The target is a C2 domain-containing protein from Rosaceae.

Target sequence: MAPRGTLEVQLVGAKDLKNMDVGMMDPYCVITYKDQQKKSGVARGQGSMPDWNETLLFTIAGGEDDLRIKIYDQDSGSLDDYVGELKIPLDAIVTDTGCEGRMPPTPYEVMRNDEVKGEITIGLFFNPEPGHESRGDCCDDEEEEED

Starting antibody Fv: VH: EVQLQQSGAELVKPGASVKLSCTASGFTRTLYLMHWVKQRPEQGLEWIGRIIMGLRIIKYDPKFQGKATITADTSSNTAYLQLSSLTSEDTAVYYCARQDDEFYWGQGTTLTVSS VL: DIVLTQSQKFMSTSVGDRVSVTCKASQNVYSFLAWYQQKPGQSPKALIYSASNRSSGVPDRFTGSGSGTDFTLTISNVQSEDLAEYFCQQYGFVPLTFGGGTKLEIK

Modelled complex:
Amino acid sequence: MAPRGTLEVQLVGAKDLKNMDVGMMDPYCVITYKDQQKKSGVARGQGSMPDWNETLLFTIAGGEDDLRIKIYDQDSGSLDDYVGELKIPLDAIVTDTGCEGRMPPTPYEVMRNDEVKGEITIGLFFNPEPGHESRGDCCDDEEEEED
Amino acid sequence: EVQLQQSGAELVKPGASVKLSCTASGFTRTLYLMHWVKQRPEQGLEWIGRIIMGLRIIKYDPKFQGKATITADTSSNTAYLQLSSLTSEDTAVYYCARQDDEFYWGQGTTLTVSS
Amino acid sequence: DIVLTQSQKFMSTSVGDRVSVTCKASQNVYSFLAWYQQKPGQSPKALIYSASNRSSGVPDRFTGSGSGTDFTLTISNVQSEDLAEYFCQQYGFVPLTFGGGTKLEIK
């Protein structure tokens, strides 16, 4: 049985992002799960310490994969500069047990060409779709229907 | 009910290695962070690093790179802190701390490095 | 590293008083700030997480406030058992860092 539900990606902020040019960075994220891709707002004028504080939602309809996060610096009038990326494995968070998976906001390294280009703080919360069978051994929110 | 139980006090010689343990019991969640913290009276509390239990993602303070190695045995809900090439600067109390939303602390393990 | 400054290293108060312990971060840590109480010979005890949420079992007289860079732990109706050292800690960014502590003395 493949896991189904909603993955909440809490995009908090970043620190020490490395500037590719001389201007103040206007960072934003592009977050990909399989064929779903979503963009954050642009943290205009926030440079190496953007504060996004937003939640992006992804639909989970089976299969394991990674969450891929790429960070760009928005550039007016030209192509945006690539800052770096990370990936977060979802196999322990998105499970086929009918239980919620949760990671509190946690800092992760931003990488480009095997070099650290800053850090980003991400929270993750998997909400299973209603109607999956209860196991009775989940750590919270098991509702039992009788009659 | 919930408990973080740390291994007992250690008295070791300079140059040796030691492996400290921290076992979680009474918790219902299996996906959480386990932190290690060093405390000396003059230096206060210093974060060593953490492991994300279940994801096997480990992060260290750069000051402890090469000194500390964090590992885990998920089947026993146990995290380990190995300290290598011990010196008198490693004499301290070492805590594990579990993070869900809030923090839970173990009782601490006193490590003494002495000739 | 994000530096947490607790500008008052020592504070003295009386039972029944209200006291505030301050913590200033060198950079924005959002609301990812915890407060701890530590008594001699004991491990830290969590009081507050997420800047303002009381940890399990903590009396209502302990309240946390603030966000960003400026945070306050307020102890109302101080009791004799509140004699301890109080630390702030940020957990928004690596390395996680602690304040230098504020020792509360009760007369």

All structures and binding effects described here are computed predictions, not measurements.

The first design changes R to N at heavy-chain position 29 and F to Y at light-chain position 93, numbering sequentially along each chain. Together they make for a far worse predicted binder. Originally, heavy-chain R29 lies near the target's similarly charged R102, while light-chain F93 rests against target A14, K15 and E119. The edited antibody has no reliable placement, so contacts cannot explain the loss. The starting antibody remains the baseline.

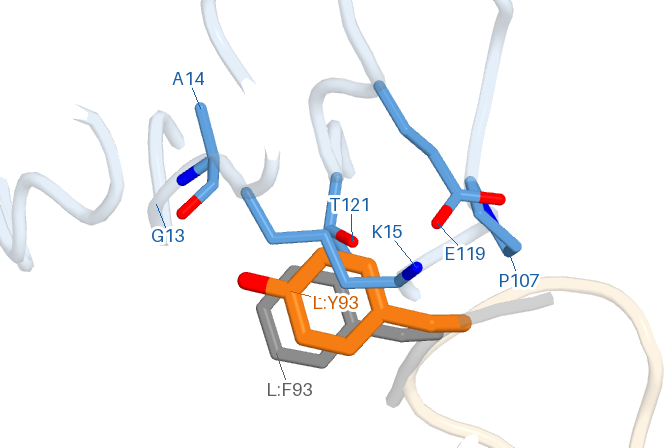
F to Y at light-chain position 93, with the old side chain gray, the new one orange, and target G13, A14, K15 and E119 blue. Each close-up shows one of several predicted models, with close polar atoms joined by dashes; the description keeps to bonds found in a majority of the models.

The variant with L to P at heavy-chain position 31 is predicted to bind about as well as the baseline. Proline keeps leucine's contacts with target A92, I93 and M103, suggesting that either nonpolar side chain suits this patch. Neighboring CDR-H1 contacts shift, and the edit is not kept.

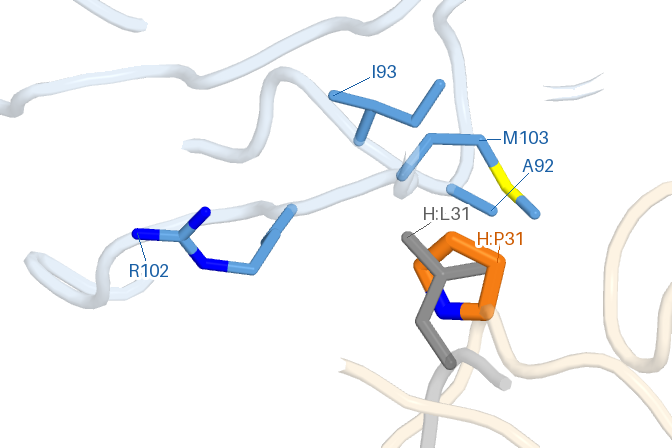
L to P at heavy-chain position 31, beside target A92, I93 and M103.

Predicted affinity after R to S at heavy-chain position 50 is improved. This CDR-H2 arginine hydrogen-bonds to the backbone of target P107, whereas serine makes no lasting contact. Losing a bond does not explain the gain, but accommodating a bulky, charged residue may cost more than the bond repays. This design becomes the baseline.

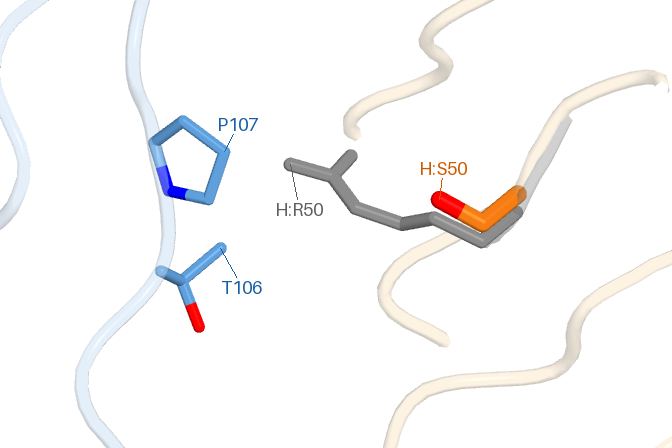
R to S at heavy-chain position 50, beside target T106 and P107.

Changing I to E at heavy-chain position 57 makes for a far worse predicted binder. Isoleucine lies against target Y108, and with glutamate no dependable complex emerges. A carboxylate is probably a poor substitute for hydrocarbon beside that aromatic ring, so isoleucine stays.

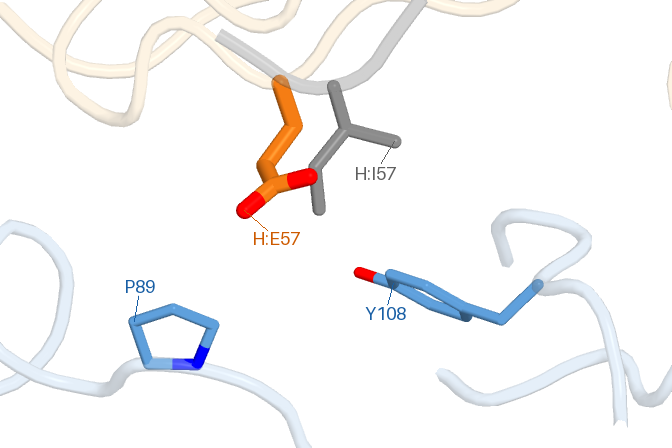
I to E at heavy-chain position 57, beside target P89 and Y108.

The design with I to T at heavy-chain position 52 and D to Y at heavy-chain position 100 is predicted to bind more weakly than the baseline. Threonine retains isoleucine's contact with target M103 but loses Y108. In CDR-H3, where aspartate only grazes target P104, tyrosine packs against R102 and P104 and hydrogen-bonds to the R102 backbone. The lost packing may outweigh these additions, though neither edit is tested alone. Both are dropped.

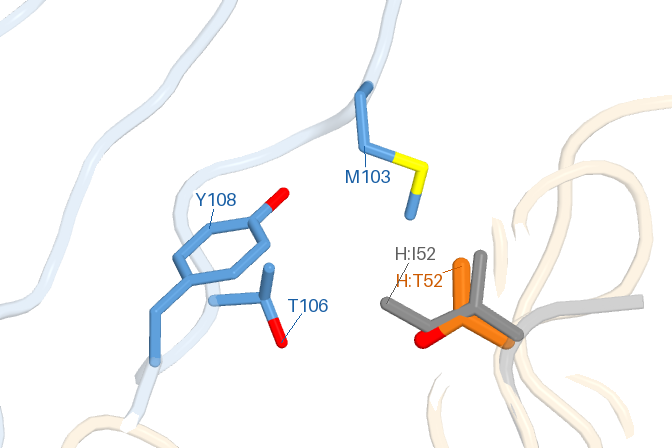
I to T at heavy-chain position 52, beside target M103, T106 and Y108.

After L to Q at heavy-chain position 31 and Y to F at light-chain position 30, predicted affinity is sharply reduced. Leucine covers target A92, I93 and M103, and tyrosine meets target V12 and D51, but the variant cannot be placed with confidence. Glutamine brings a polar amide to a hydrophobic patch, and phenylalanine removes a hydroxyl. Either could be responsible, and neither is kept.

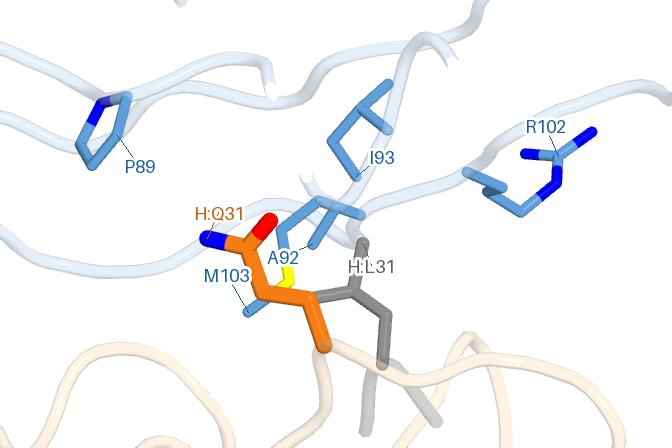
L to Q at heavy-chain position 31, beside target A92, I93 and M103.

On its own, R to D at heavy-chain position 29 makes for a far worse predicted binder. Reversing the charge near target R102 looks attractive, yet no trustworthy binding arrangement results. The target's acidic tail, including D141 and E142, is also nearby, so the wider neighborhood may favor a positive charge. Arginine stays.

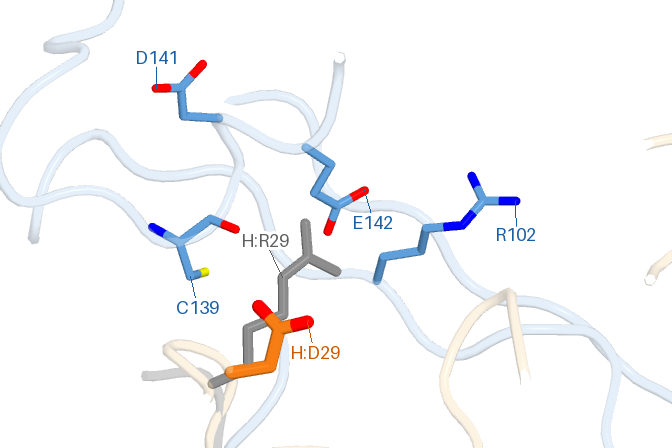
R to D at heavy-chain position 29, beside target R102, C139, D141 and E142.

The variant combining R to N at heavy-chain position 29 with V to K at light-chain position 94 is expected to bind far more weakly than the baseline. Valine, in CDR-L3, sits against target P107 and bonds through its backbone to target E119. The variant's position is too uncertain to assign contacts. Lysine may fit poorly despite the nearby glutamate, but losing the arginine near target R102 could also account for the result. The baseline stands.

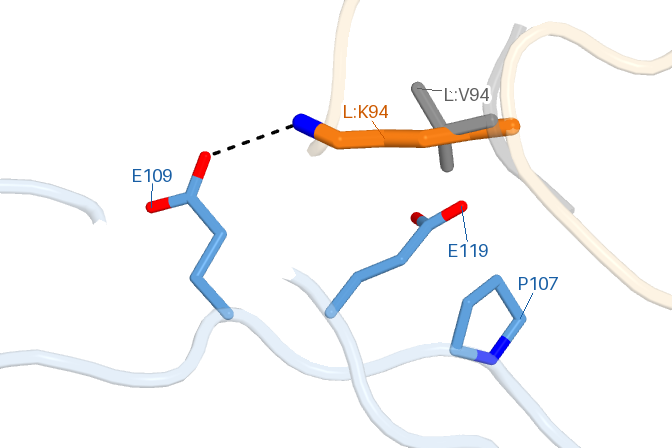
V to K at light-chain position 94, beside target P107, E109 and E119.

Computed affinity after D to E at heavy-chain position 100 is essentially unchanged. Both acids merely brush target P104, so the extra methylene appears to reach nothing useful. Aspartate is retained.

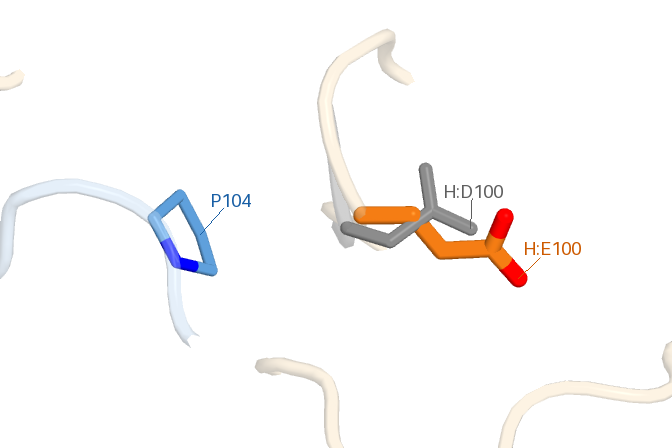
D to E at heavy-chain position 100, beside target P104.

Changing R to Q at heavy-chain position 29 makes for a worse predicted binder. Glutamine removes the like-charge pairing with target R102 and settles against target C139. The loss is milder than with aspartate, consistent with an acidic neighborhood that prefers positive to neutral, and neutral to negative. Arginine again stays.

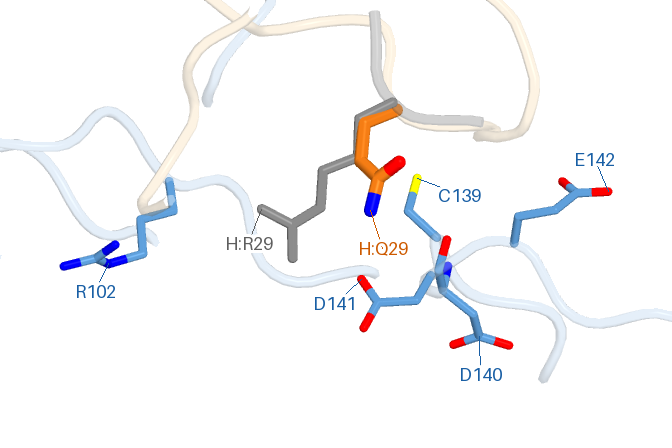
R to Q at heavy-chain position 29, beside target R102, C139, D140, D141 and E142.

The variant with V to T at light-chain position 94 is predicted to bind more strongly than the baseline. Threonine preserves valine's packing against target P107 and its backbone bond to E119, while adding packing and a side-chain hydrogen bond with E119. The likely advantage is a hydroxyl offered within the same branched shape. Elsewhere, light-chain Y30 gains a bond to the backbone of target P50, and light-chain F93 reaches target G13. This becomes the baseline.

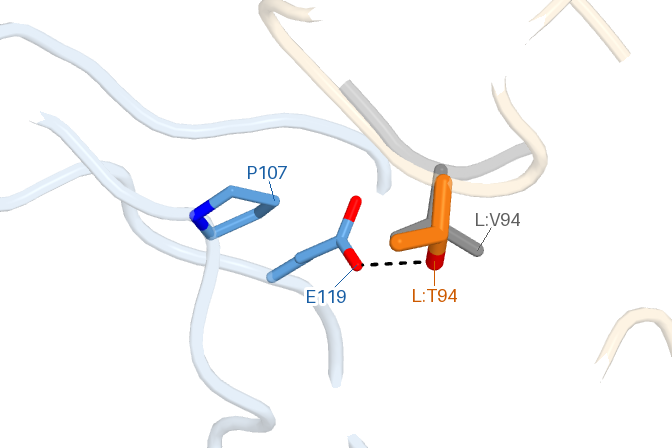
V to T at light-chain position 94, beside target P107 and E119.

After Y to L at heavy-chain position 32 and F to H at light-chain position 93, modelled affinity is greatly reduced. Neither residue at heavy-chain position 32 holds a target contact. Phenylalanine spans target G13, A14, K15 and E119, while the more polar histidine keeps only K15. That may matter, but the heavy-chain edit could also disturb CDR-H1, where L31 loses target A92. Both edits are discarded.

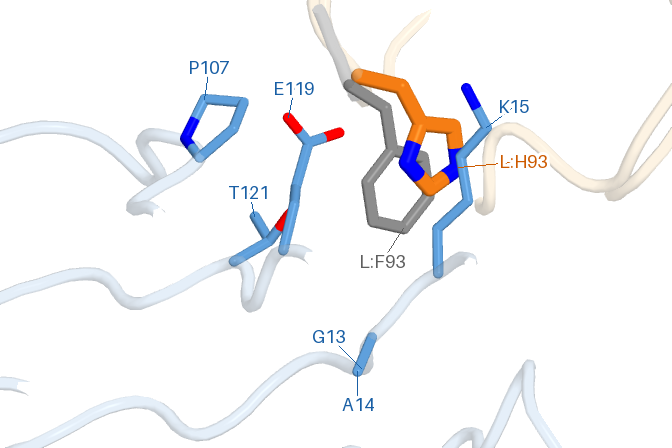
F to H at light-chain position 93, beside target G13, A14, K15 and E119.

Pairing D to G at heavy-chain position 100 with F to G at light-chain position 93 leaves predicted binding about the same. Heavy-chain position 100 still skims target P104, and light-chain G93 gives up the ring's packing for glancing contact. CDR-L1 may compensate: light-chain N28 gains hydrogen bonds to target K15 and D51, and light-chain Y30 switches its bond from target P50 to D51. Lost ring packing alone therefore seems insufficient to explain the histidine design. The baseline is unchanged.

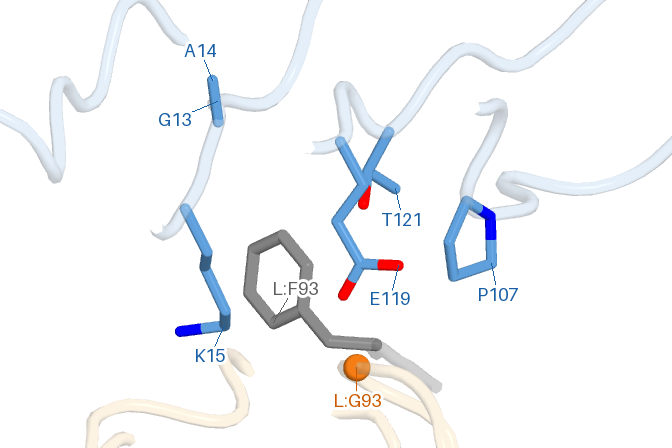
F to G at light-chain position 93, beside target G13, A14, K15, P107 and E119.

The design with F to W at light-chain position 32 and T to N at light-chain position 94 is a far weaker predicted binder than the baseline. Tryptophan holds target P105 but loses V12. Asparagine keeps target P107 and makes backbone bonds to K15 and E119, yet lacks threonine's packing and side-chain bond with E119. Either replacement may have an unsuitable shape, and neither is carried forward.

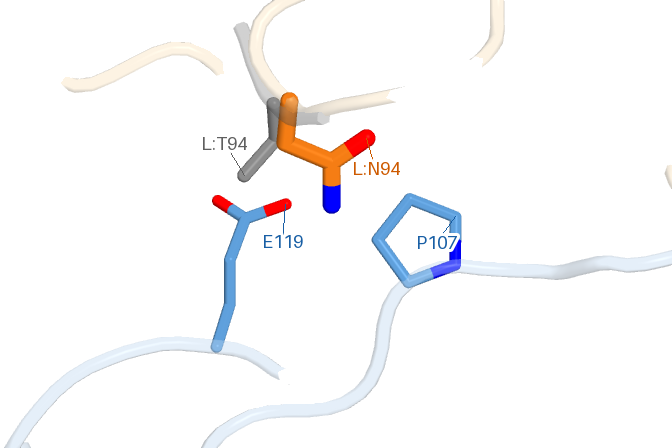
T to N at light-chain position 94, beside target P107 and E119.

Predicted affinity after T to R at heavy-chain position 30 and I to K at heavy-chain position 52 is improved. Where threonine has no stable partner, arginine hydrogen-bonds to the backbone of target A92. Lysine gives up isoleucine's contact with target M103, keeps Y108, adds T106 and bonds to the P107 backbone. Heavy-chain L31 also extends its packing to target G101 and R102, while heavy-chain L33 trades target M103 for T106. Long side chains reaching backbone carbonyls plausibly help, though the credit cannot be divided. Both edits are kept.

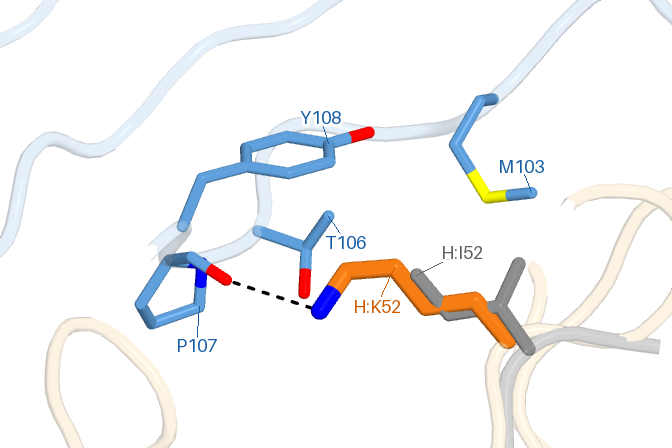
I to K at heavy-chain position 52, beside target M103, T106, P107 and Y108.

This is the best design overall, predicted to bind far better than the start. It carries T to R at position 30, R to S at position 50 and I to K at position 52 in the heavy chain, plus V to T at light-chain position 94.

Final sequence: VH: EVQLQQSGAELVKPGASVKLSCTASGFTRRLYLMHWVKQRPEQGLEWIGSIKMGLRIIKYDPKFQGKATITADTSSNTAYLQLSSLTSEDTAVYYCARQDDEFYWGQGTTLTVSS VL: DIVLTQSQKFMSTSVGDRVSVTCKASQNVYSFLAWYQQKPGQSPKALIYSASNRSSGVPDRFTGSGSGTDFTLTISNVQSEDLAEYFCQQYGFTPLTFGGGTKLEIK

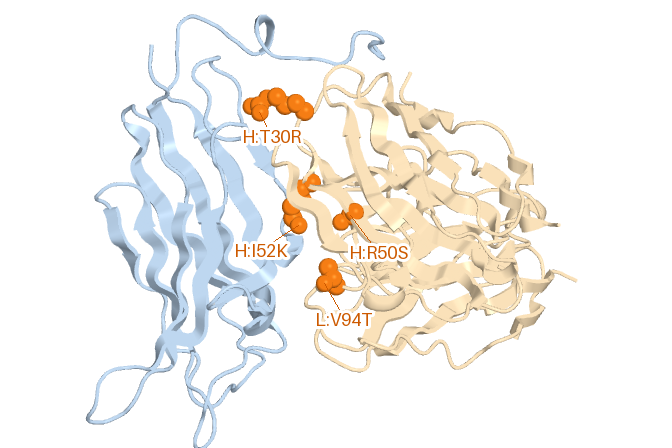
The whole final complex, with the target pale blue, the binder pale orange, and side chains that differ from the start as orange spheres.

For this target, the predictions favor nonpolar packing supported by well-placed hydrogen-bond donors. On the heavy chain, that means a nonpolar residue at position 31 against target A92, I93 and M103, and hydrophobic L55 and I57 against target Y108. Small serine is preferred to arginine at position 50, and R30 with K52 reaches the target's backbone. Heavy-chain K59 and D101 form salt bridges with target E109 and R102, respectively, though no edit tests them.

On the light chain, the predictions favor threonine at position 94, fitting against target P107 while bonding to E119. Light-chain Y30 and F32 cover the surface around target V12, although neither is edited alone. The ring at light-chain position 93 appears dispensable in at least one combination.

The predictions argue against an acid at heavy-chain position 57, and against removing the positive charge at heavy-chain position 29 merely because a target arginine is close. Paired edits cast less certain doubt on glutamine at heavy-chain position 31 and, in the light chain, on tryptophan at 32, histidine at 93, and lysine or asparagine at 94.